A phenylalanine flanked by leucines marks one of the loops at the binding site of our target, a probable chemoreceptor glutamine deamidase, CheD, from Erysipelotrichaceae. The binder is a 65-residue miniprotein. Every structure here is a computed model, and every change in binding is a prediction, not a measurement.

Target sequence: MKEVVARPGELVIAQQDGIITSYALGSSLGICLYDKEKRVGGYVNSILPENPGAQQNAKYVGDAVMMLYHAMQRYAVHDHQLYAKIIGGAKLFLLPDEDRSKEVGRANIQAAYAALTRLHIPIEGEDVGDMYGRTLHFHIETGIVYIETGNRYVYHI

Starting binder: MKKEELKKVKKDLKKFSPELYEKFKDVDEDEMDIFPYKDALVVELDYGDKSLFVLYKNGKILNIL

Predicted starting complex, target first:
């Protein structure tokens, strides 16, 4: 069983009995794509919703979804249905004068919905929003994502 | 941002969250990256395998991402 830690903006692909681990998701959004037939999964932890520049960067949710989609295609999954799971997008801190229209977590979630819908990739599970951080373990063999919170609760989607 | 401004971000982090400051206080300003987000900046601090992203505007921390 091989575990790989995905850092923010790092695209990770794993197969078969691989496990992708992503730590301490706050307002960032973990995006999992999974091919159930090939048992191949892709993951990125993205920080910001939209890339203002011209060059692709997986730190941005929209770019990350596209990059994951194309990376998964290299595993000969063209005719296979991909499924998504999204985790994170929390609001951990509030400031008295904060402009809520700039809430990054919500913007990240919305960007993921838009991108996944455009690619016709159904979201099979989600654990998003709220006010707590998450750590996740994406098990490729089963497609199950295990989630830990600050009180060491472990559950899955 | 200049090096002095990045040092101020770390100082502001200490006031905002002493716990987060303790984890990232030794990050060299040369290892801090900056990304635009609307009318604010996101400052990335990397230390080992840990990353912190700070939303910063008008000389203060708005949020931790």
């Amino acid at each position: 069983m091989k575990e790989v830690v995905a850092r923010p903006g790092e695209l990770v692909i794993a197969q078969q009995d691989g496990i992708i681990t992503s730590y301490a998701l706050g307002s960032s959004l973990g995006i999992c794509l999974y091919d159930k037939e090939k048992r191949v999964g892709g993951y990125v932890n993205s920080i910001l919703p939209e890339n203002p520049g011209a060059q692709q960067n997986a730190k941005y949710v929209g770019d990350a979804v596209m990059m994951l989609y194309h990376a998964m295609q290299r595993y000969a999954v063209h005719d296979h249905q991909l499924y998504a799971k999204i985790i994170g997008g929390a609001k951990l801190f509030l400031l008295p004068d904060e402009d809520r229209s700039k809430e990054v977590g919500r913007a990240n979630i919305q960007a993921a919905y838009a991108a996944l819908t455009r690619l016709h990739i159904p979201i099979e599970g989600e654990d998003v929003g709220d006010m707590y951080g998450r750590t996740l373990h994406f098990h490729i063999e089963t497609g199950i994502v295990y989630i830990e919170t600050g009180n060491r609760y472990v559950y899955h989607i | 941002m200049k090096k002095e401004e990045l040092k101020k971000v770390k100082k502001d982090l200490k006031k905002f969250s002493p716990e987060l400051y303790e984890k990232f206080k030794d990050v060299d300003e040369d290892e801090m990256d900056i990304f635009p987000y609307k009318d604010a900046l996101v400052v990335e601090l990397d230390y080992g395998d840990k990353s912190l992203f700070v939303l910063y505007k008008n000389g203060k921390i708005l949020n931790i991402l």

That phenylalanine is the target's Phe93, and the binder's Phe16 and Ile64 start out against it. The binder's strands also cover a hydrophobic patch formed by the target's Ile47, Leu48, Pro49 and Val104, while its Glu44 and Asp39 pair with the target's Lys59 and Lys102. Each candidate is built on the working design, the best so far, and compared with it. All mutations are in the binder.

## Candidate 1: position 65

L65H ranks far lower. Leu65, the binder's last residue, rests on the target's Ile47 and Val104, and with histidine there the model cannot place the binder reliably. A polar ring is probably a poor partner for these aliphatic side chains.

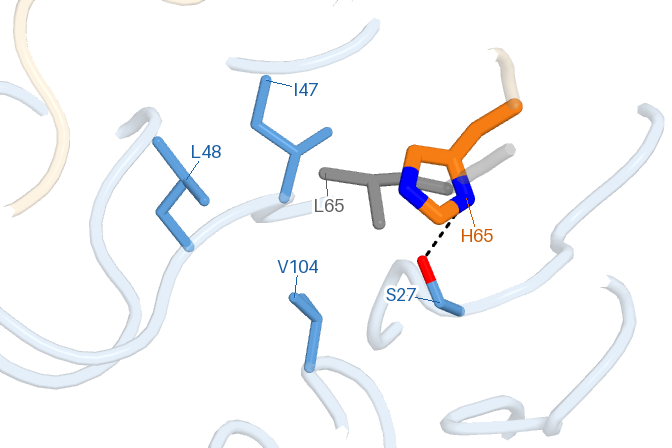
L65H beside target Ser27, Ile47, Leu48 and Val104, with the old side chain gray, the new one orange and target residues blue. These views use one predicted model apiece and draw its polar contacts as dashes; only those that persist from model to model count as bonds in the text.

## Candidate 2: position 61

I61W is a poorer predicted binder. Ile61, on strand 4, only grazes the target's Leu95, and the tryptophan variant has no dependable docked arrangement. So slight a contact does not explain the loss, though the bulky ring may disturb the binder's own packing.

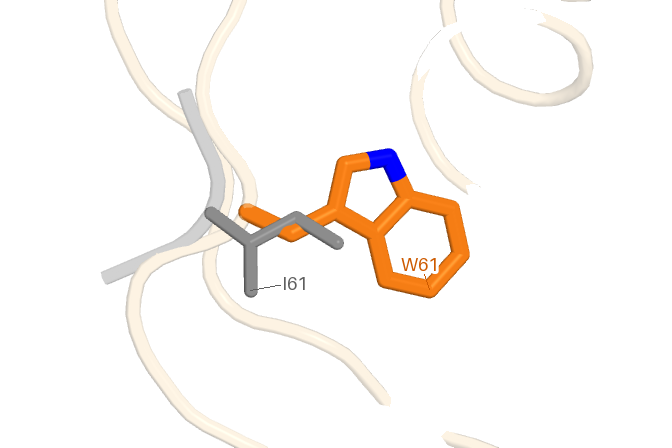
I61W, with no target residue near enough to be drawn.

## Candidate 3: positions 20, 42, 63 and 64

L20I, V42F, N63F and I64Q together are predicted to be severely damaging. In the working design, Val42 on strand 2 meets the target's Leu48, and Ile64 on strand 4 meets its Phe93. The binder's Leu20 and Asn63 have little or no contact. The variant's placement is uncertain. Crowding at 42 or polarity at 64 could be responsible, but neither is tested alone.

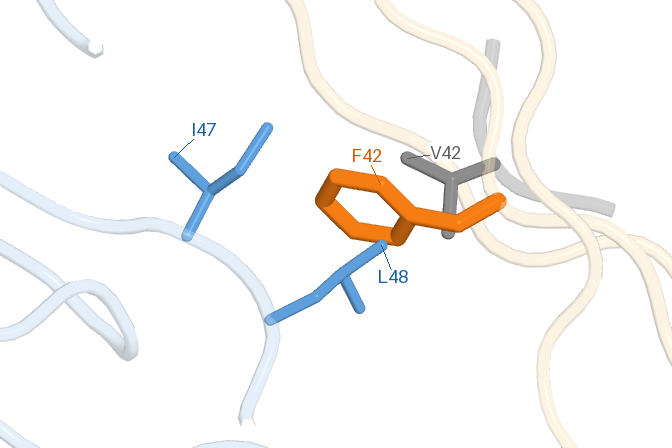
V42F with target Ile47 and Leu48.

## Candidate 4: positions 35, 37, 62 and 63

With F35Q, Y37A, L62K and N63E, the design is less likely to bind, by the model. Strand 1 gives up two rings: Phe35, which lies against the target's Lys59, and Tyr37, which covers its Leu48, Pro49 and Val104. Strand 4 gains charges near the target's Leu95. No reliable complex emerges. Lost aromatic packing is a plausible cause, although the blame cannot be apportioned.

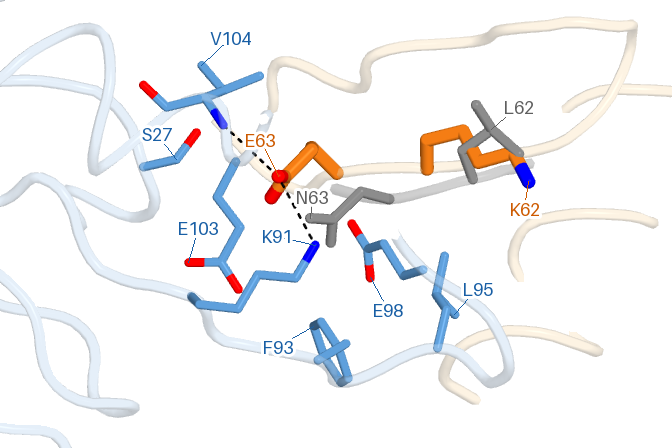
N63E and L62K with target Ser27, Lys91, Phe93, Leu95, Glu98, Glu103 and Val104.

## Candidate 5: position 65

L65S ranks lower. Serine offers little to replace leucine's contact with the target's Ile47 and Val104, and the docking is again uncertain. Both a small and a larger polar residue have now lost ground here, suggesting a preference for nonpolar surface.

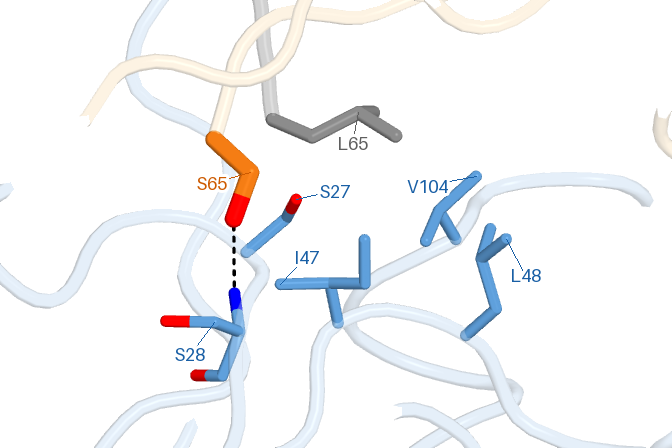
L65S with target Ser27, Ser28, Ile47, Leu48 and Val104.

## Candidate 6: positions 16, 37, 55 and 62

F16Y, Y37R, L55F and L62V yield a much poorer predicted binder. Originally, Phe16 on helix 1 touches the target's Phe93, Leu62 touches its Leu95, and Leu55 merely brushes its Lys102. The model finds no convincing placement for the variant. Arginine at 37 is one suspect, since it would bring positive charge to the hydrophobic patch, near the target's Lys102.

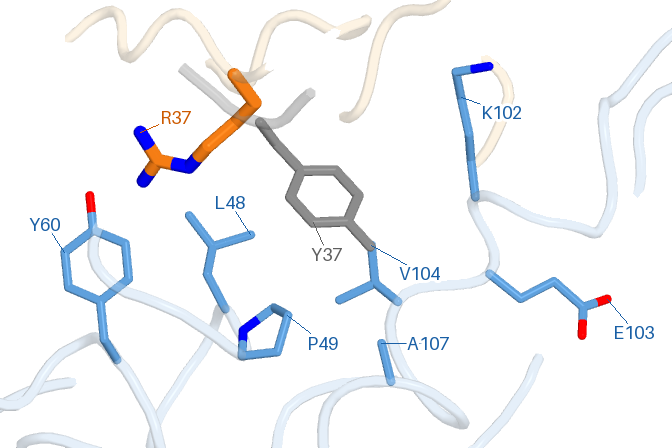
Y37R, with the variant overlaid on the earlier pose, among target Leu48, Pro49, Tyr60, Lys102, Glu103, Val104 and Ala107.

## Candidate 7: position 39

D39Q is predicted to be tolerated, leaving the ranking about the same. The loop residue Asp39 forms a salt bridge with the target's Lys102, whereas glutamine makes no lasting contact. A close approach between the binder's Lys57 and that same lysine also disappears, so relief of repulsion may offset the lost attraction. The working design keeps Asp39.

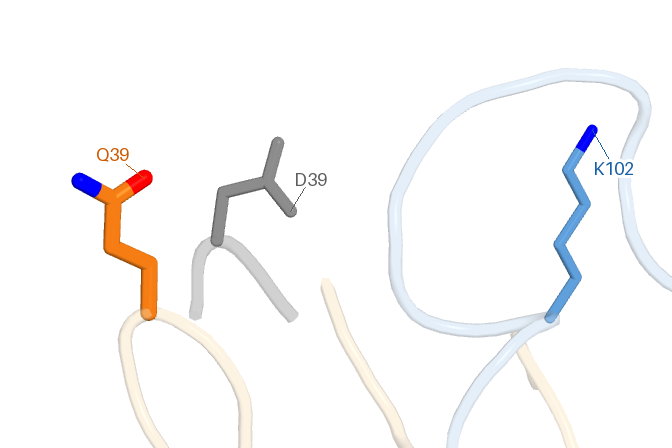
D39Q with target Lys102.

## Candidate 8: position 62

L62V ranks about level with the working design. Leucine sits against the target's Leu95, while the shorter valine only skims Leu95 and Asp99. The binder's Asp39 also loses its salt bridge. Neither contact appears essential, and this mutation alone seems unlikely to account for candidate 6. It is not carried forward.

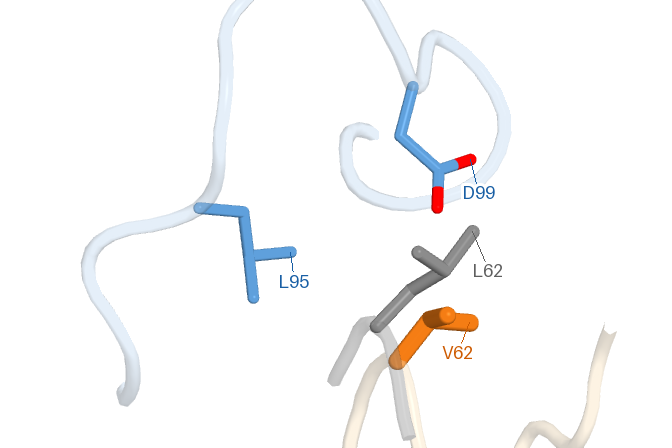
L62V with target Leu95 and Asp99.

## Candidate 9: positions 20, 37, 60 and 65

L20K, Y37L, K60T and L65M make the design far less likely to bind, by the model. They remove the ring at 37, the salt bridge from binder Lys60 to target Asp97, and the terminal leucine, and they put a charge in helix 2. No trustworthy complex results. Leucine and methionine are both nonpolar, so shape may matter too, but the cause is unresolved.

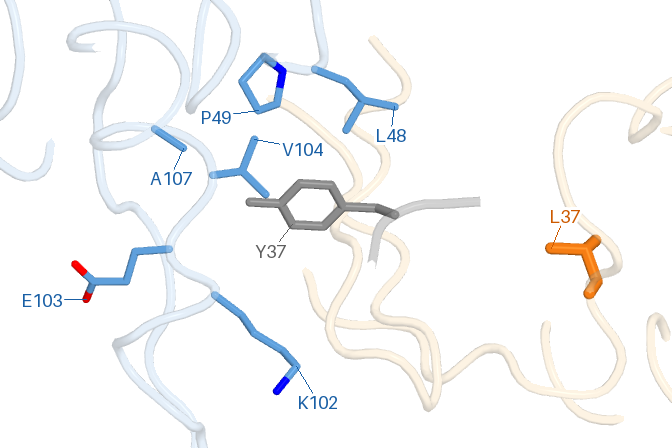
Y37L, with the variant overlaid on the earlier pose, among target Leu48, Pro49, Lys102, Glu103, Val104 and Ala107.

## Candidate 10: position 44

E44Y is predicted to be damaging. Glu44, on strand 2, pairs with the target's Lys59, and with tyrosine the binder's position becomes uncertain. Losing the charge, adding bulk, or both may be at fault. Compare candidate 7: salt bridges need not be equally valuable. The starting binder remains the working design.

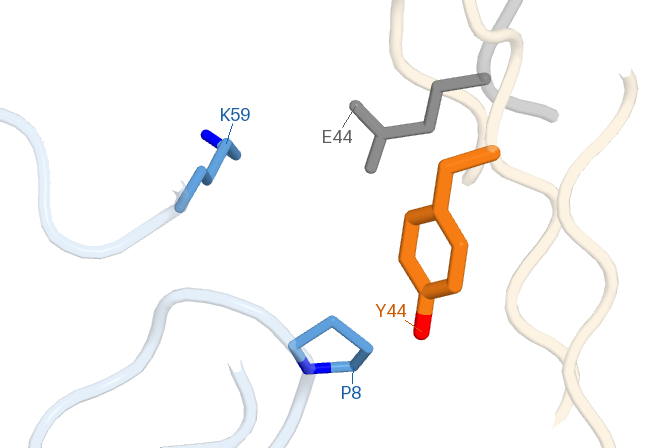
E44Y with target Pro8 and Lys59.

## Candidate 11: position 49

D49E is a better predicted binder. Asp49, in the loop before strand 3, scarcely reaches the target's Arg7. Glutamate keeps the charge but is one methylene longer, and it settles against the target's Val5 and Tyr23. That extra reach probably helps. Elsewhere, binder Leu20 gains contact with target Phe93, while binder Phe53 and Leu65 lose contact with target Lys59 and Ile47, respectively. D49E joins the working design.

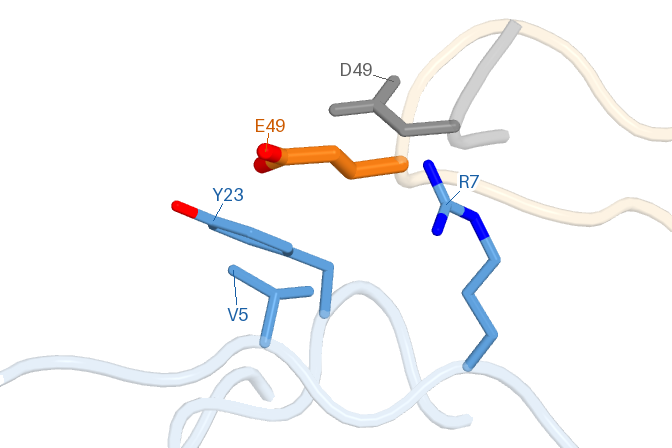
D49E with target Val5, Arg7 and Tyr23.

## Candidate 12: positions 16, 33, 36 and 64

The combination F16M, D33E, P36L and I64P ranks lower. The binder shifts, and Met16 does not take over phenylalanine's contacts with the target's Phe93 and Leu95. Positions 33 and 36 on strand 1 lose their faint contacts. Pro64 lies against the target's Leu92 in place of Phe93 and forms a backbone hydrogen bond with its Ser27. Withdrawal from Phe93 may explain the decline, though no single mutation is isolated.

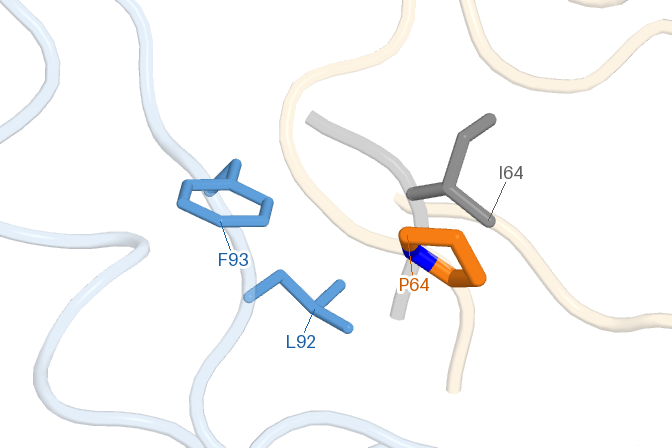
I64P with target Leu92 and Phe93.

## Candidate 13: position 50

K50T is predicted to be advantageous. Lys50, on strand 3, lightly touches the target's Tyr23, and threonine lightly touches its Pro8, Tyr23 and Ala24. Binder Ser51 loses contact with Pro8. These small changes do not clearly explain the gain, although β-branched threonine generally suits a strand. The working design now carries D49E and K50T.

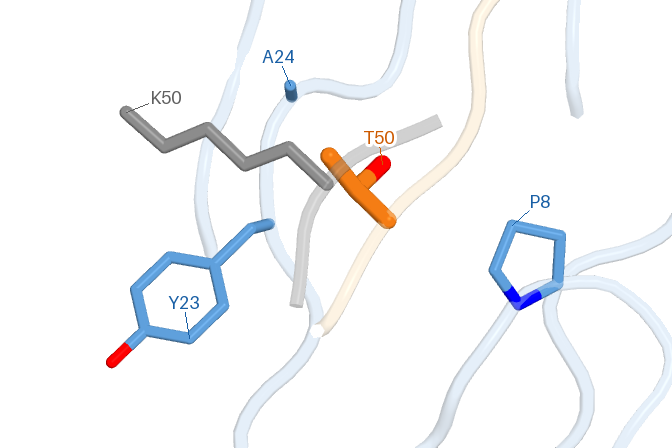
K50T with target Pro8, Tyr23 and Ala24.

## Candidate 14: position 53

F53Q ranks higher. Phe53, on strand 3, contacts the target's Pro8 and Ile47, and glutamine retains only Ile47. However, binder Phe35 now reaches target Ile47 and Leu48, and binder Lys38 rests against target Ser101. Removing one ring may let another seat more fully on the patch. F53Q is kept.

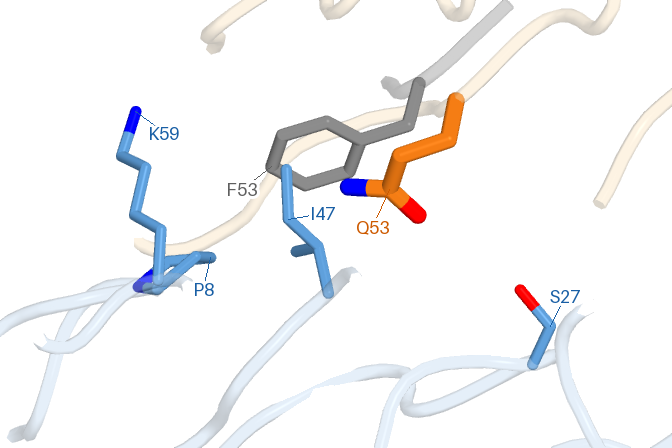
F53Q with target Pro8, Ser27, Ile47 and Lys59.

## Candidate 15: position 42

V42P is a much poorer predicted binder. Val42 lies against the target's Leu48, and the proline variant cannot be docked with confidence. That contact vanished at no evident cost in candidates 7 and 8, so the likelier problem is structural: proline lacks the backbone NH that helps hold a sheet together.

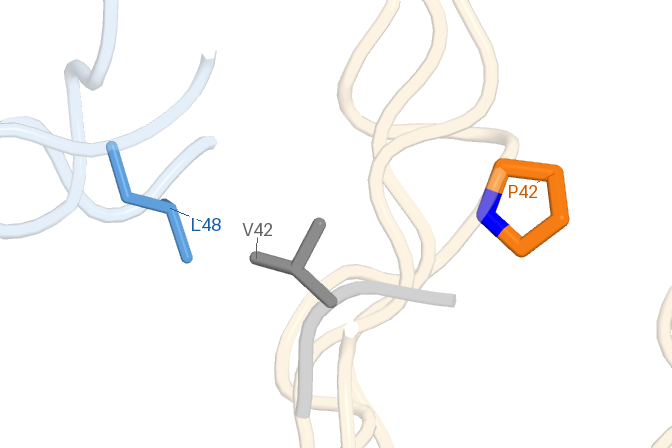
V42P, with the variant overlaid on the earlier pose, beside target Leu48.

## Candidate 16: position 64

I64L is far less likely to bind, by the model. The binder shifts, and residue 64 trades the target's Phe93 for Leu92, much as in candidate 12. New hydrogen bonds form with the target's Gly26 and Ser27, but binder Leu20 leaves Phe93 and binder Phe16 leaves target Leu95. Since leucine and isoleucine are isomers, side-chain shape seems to be what holds the favored arrangement.

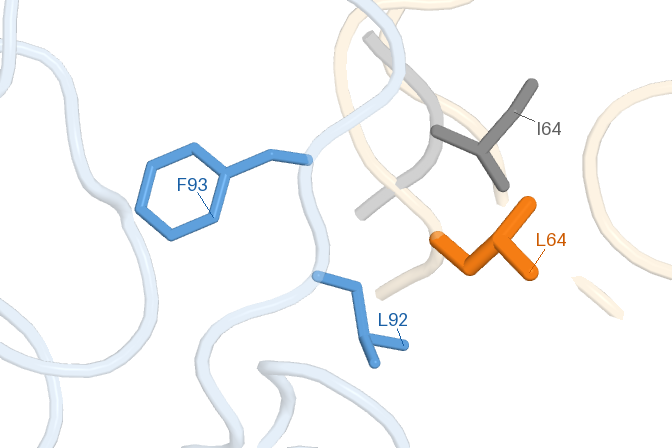
I64L with target Leu92 and Phe93.

## Candidate 17: positions 16, 35, 44 and 62

F16H, F35M, E44K and L62M together rank far lower. The binder moves, though His16 still meets the target's Phe93 and Met62 meets its Leu95. Met35 keeps only glancing contacts where phenylalanine covered the target's Ile47, Leu48 and Lys59. Lys44 gives up the salt bridge to Lys59 and approaches the like-charged target Arg7. Thinner packing and repulsion could both contribute.

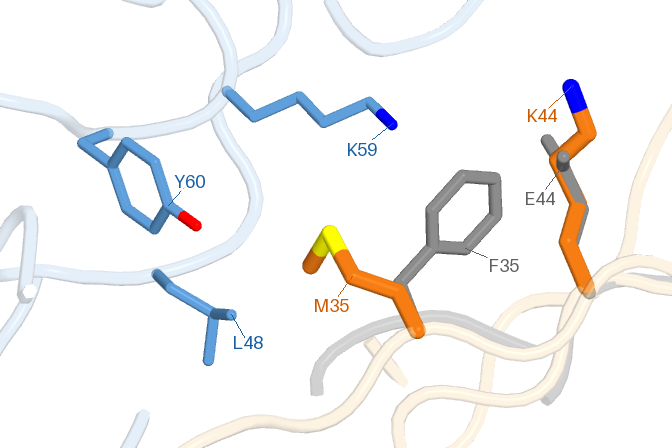
F35M and E44K, with the old binder overlaid on the new pose, near target Leu48, Lys59 and Tyr60.

## Candidate 18: positions 37, 38, 41 and 62

Y37W, K38H, L41V and L62K give a better predicted binder. Trp37 keeps tyrosine's contacts with the target's Leu48, Pro49, Lys102 and Val104, extends to its Ala107, and hydrogen bonds to the Lys102 backbone. The loop residue at 38 moves from target Ser101 to Lys102. Lys62 lies against target Leu95, which leucine had only been grazing, and position 41 on strand 2 stays out of steady contact. The larger indole is an appealing explanation, but the gain belongs to the group, and all four mutations are kept.

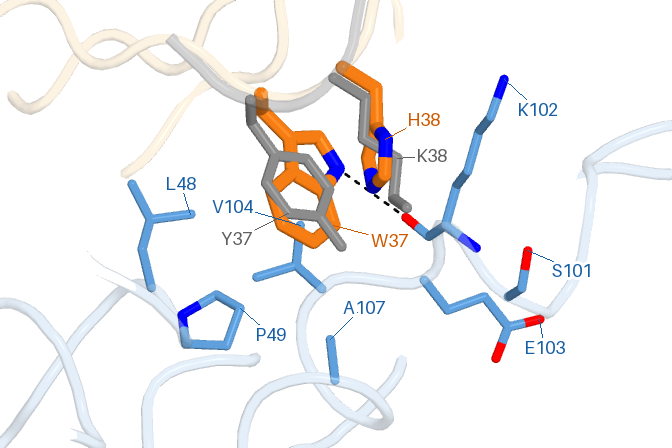
Y37W and K38H with target Leu48, Pro49, Ser101, Lys102, Glu103, Val104 and Ala107.

## The resulting design

Candidate 18 is the best overall. It carries Y37W, K38H, L41V, D49E, K50T, F53Q and L62K, and is a far better predicted binder than the start, with a confidently modelled interface.

Final binder: MKKEELKKVKKDLKKFSPELYEKFKDVDEDEMDIFPWHDAVVVELDYGETSLQVLYKNGKIKNIL

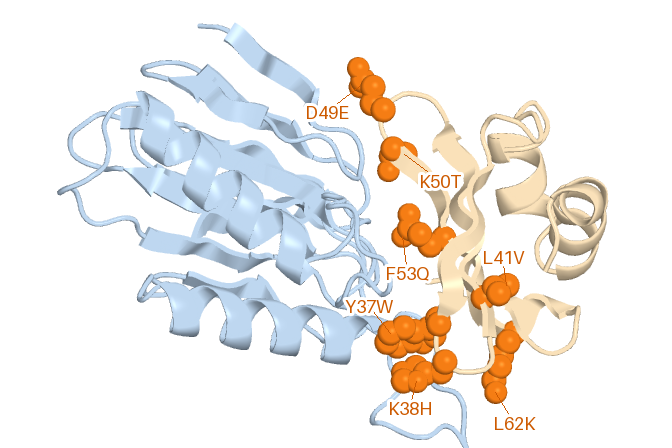
The final complex, with the target pale blue, the binder pale orange and side chains that differ from the start as orange spheres.

## What the predictions favor

Over the target's patch from Ile47 to Pro49 and Val104, the predictions favor aromatic rings on strand 1: phenylalanine at binder position 35 and tryptophan or tyrosine at 37, although neither position was mutated alone. Nearby, they favor valine at 42, leucine at 65 and glutamine over phenylalanine at 53. In the final model, the backbone of binder Leu65 also hydrogen bonds to target Ser27.

Against the target's Phe93, the preferred residue is isoleucine at 64. Its Lys59 is well served by acids, with binder Glu44 and, in the final model, Asp33 forming salt bridges. Around its Val5 and Tyr23, glutamate at 49 and threonine at 50 are favored, the threonine ending up hydrogen bonded to the Tyr23 backbone. Binder positions 39 and 62 appear more forgiving.

The predictions argue against polar residues at 65, proline at 42, tryptophan at 61, replacing the acid at 44, and even the conservative swap to leucine at 64.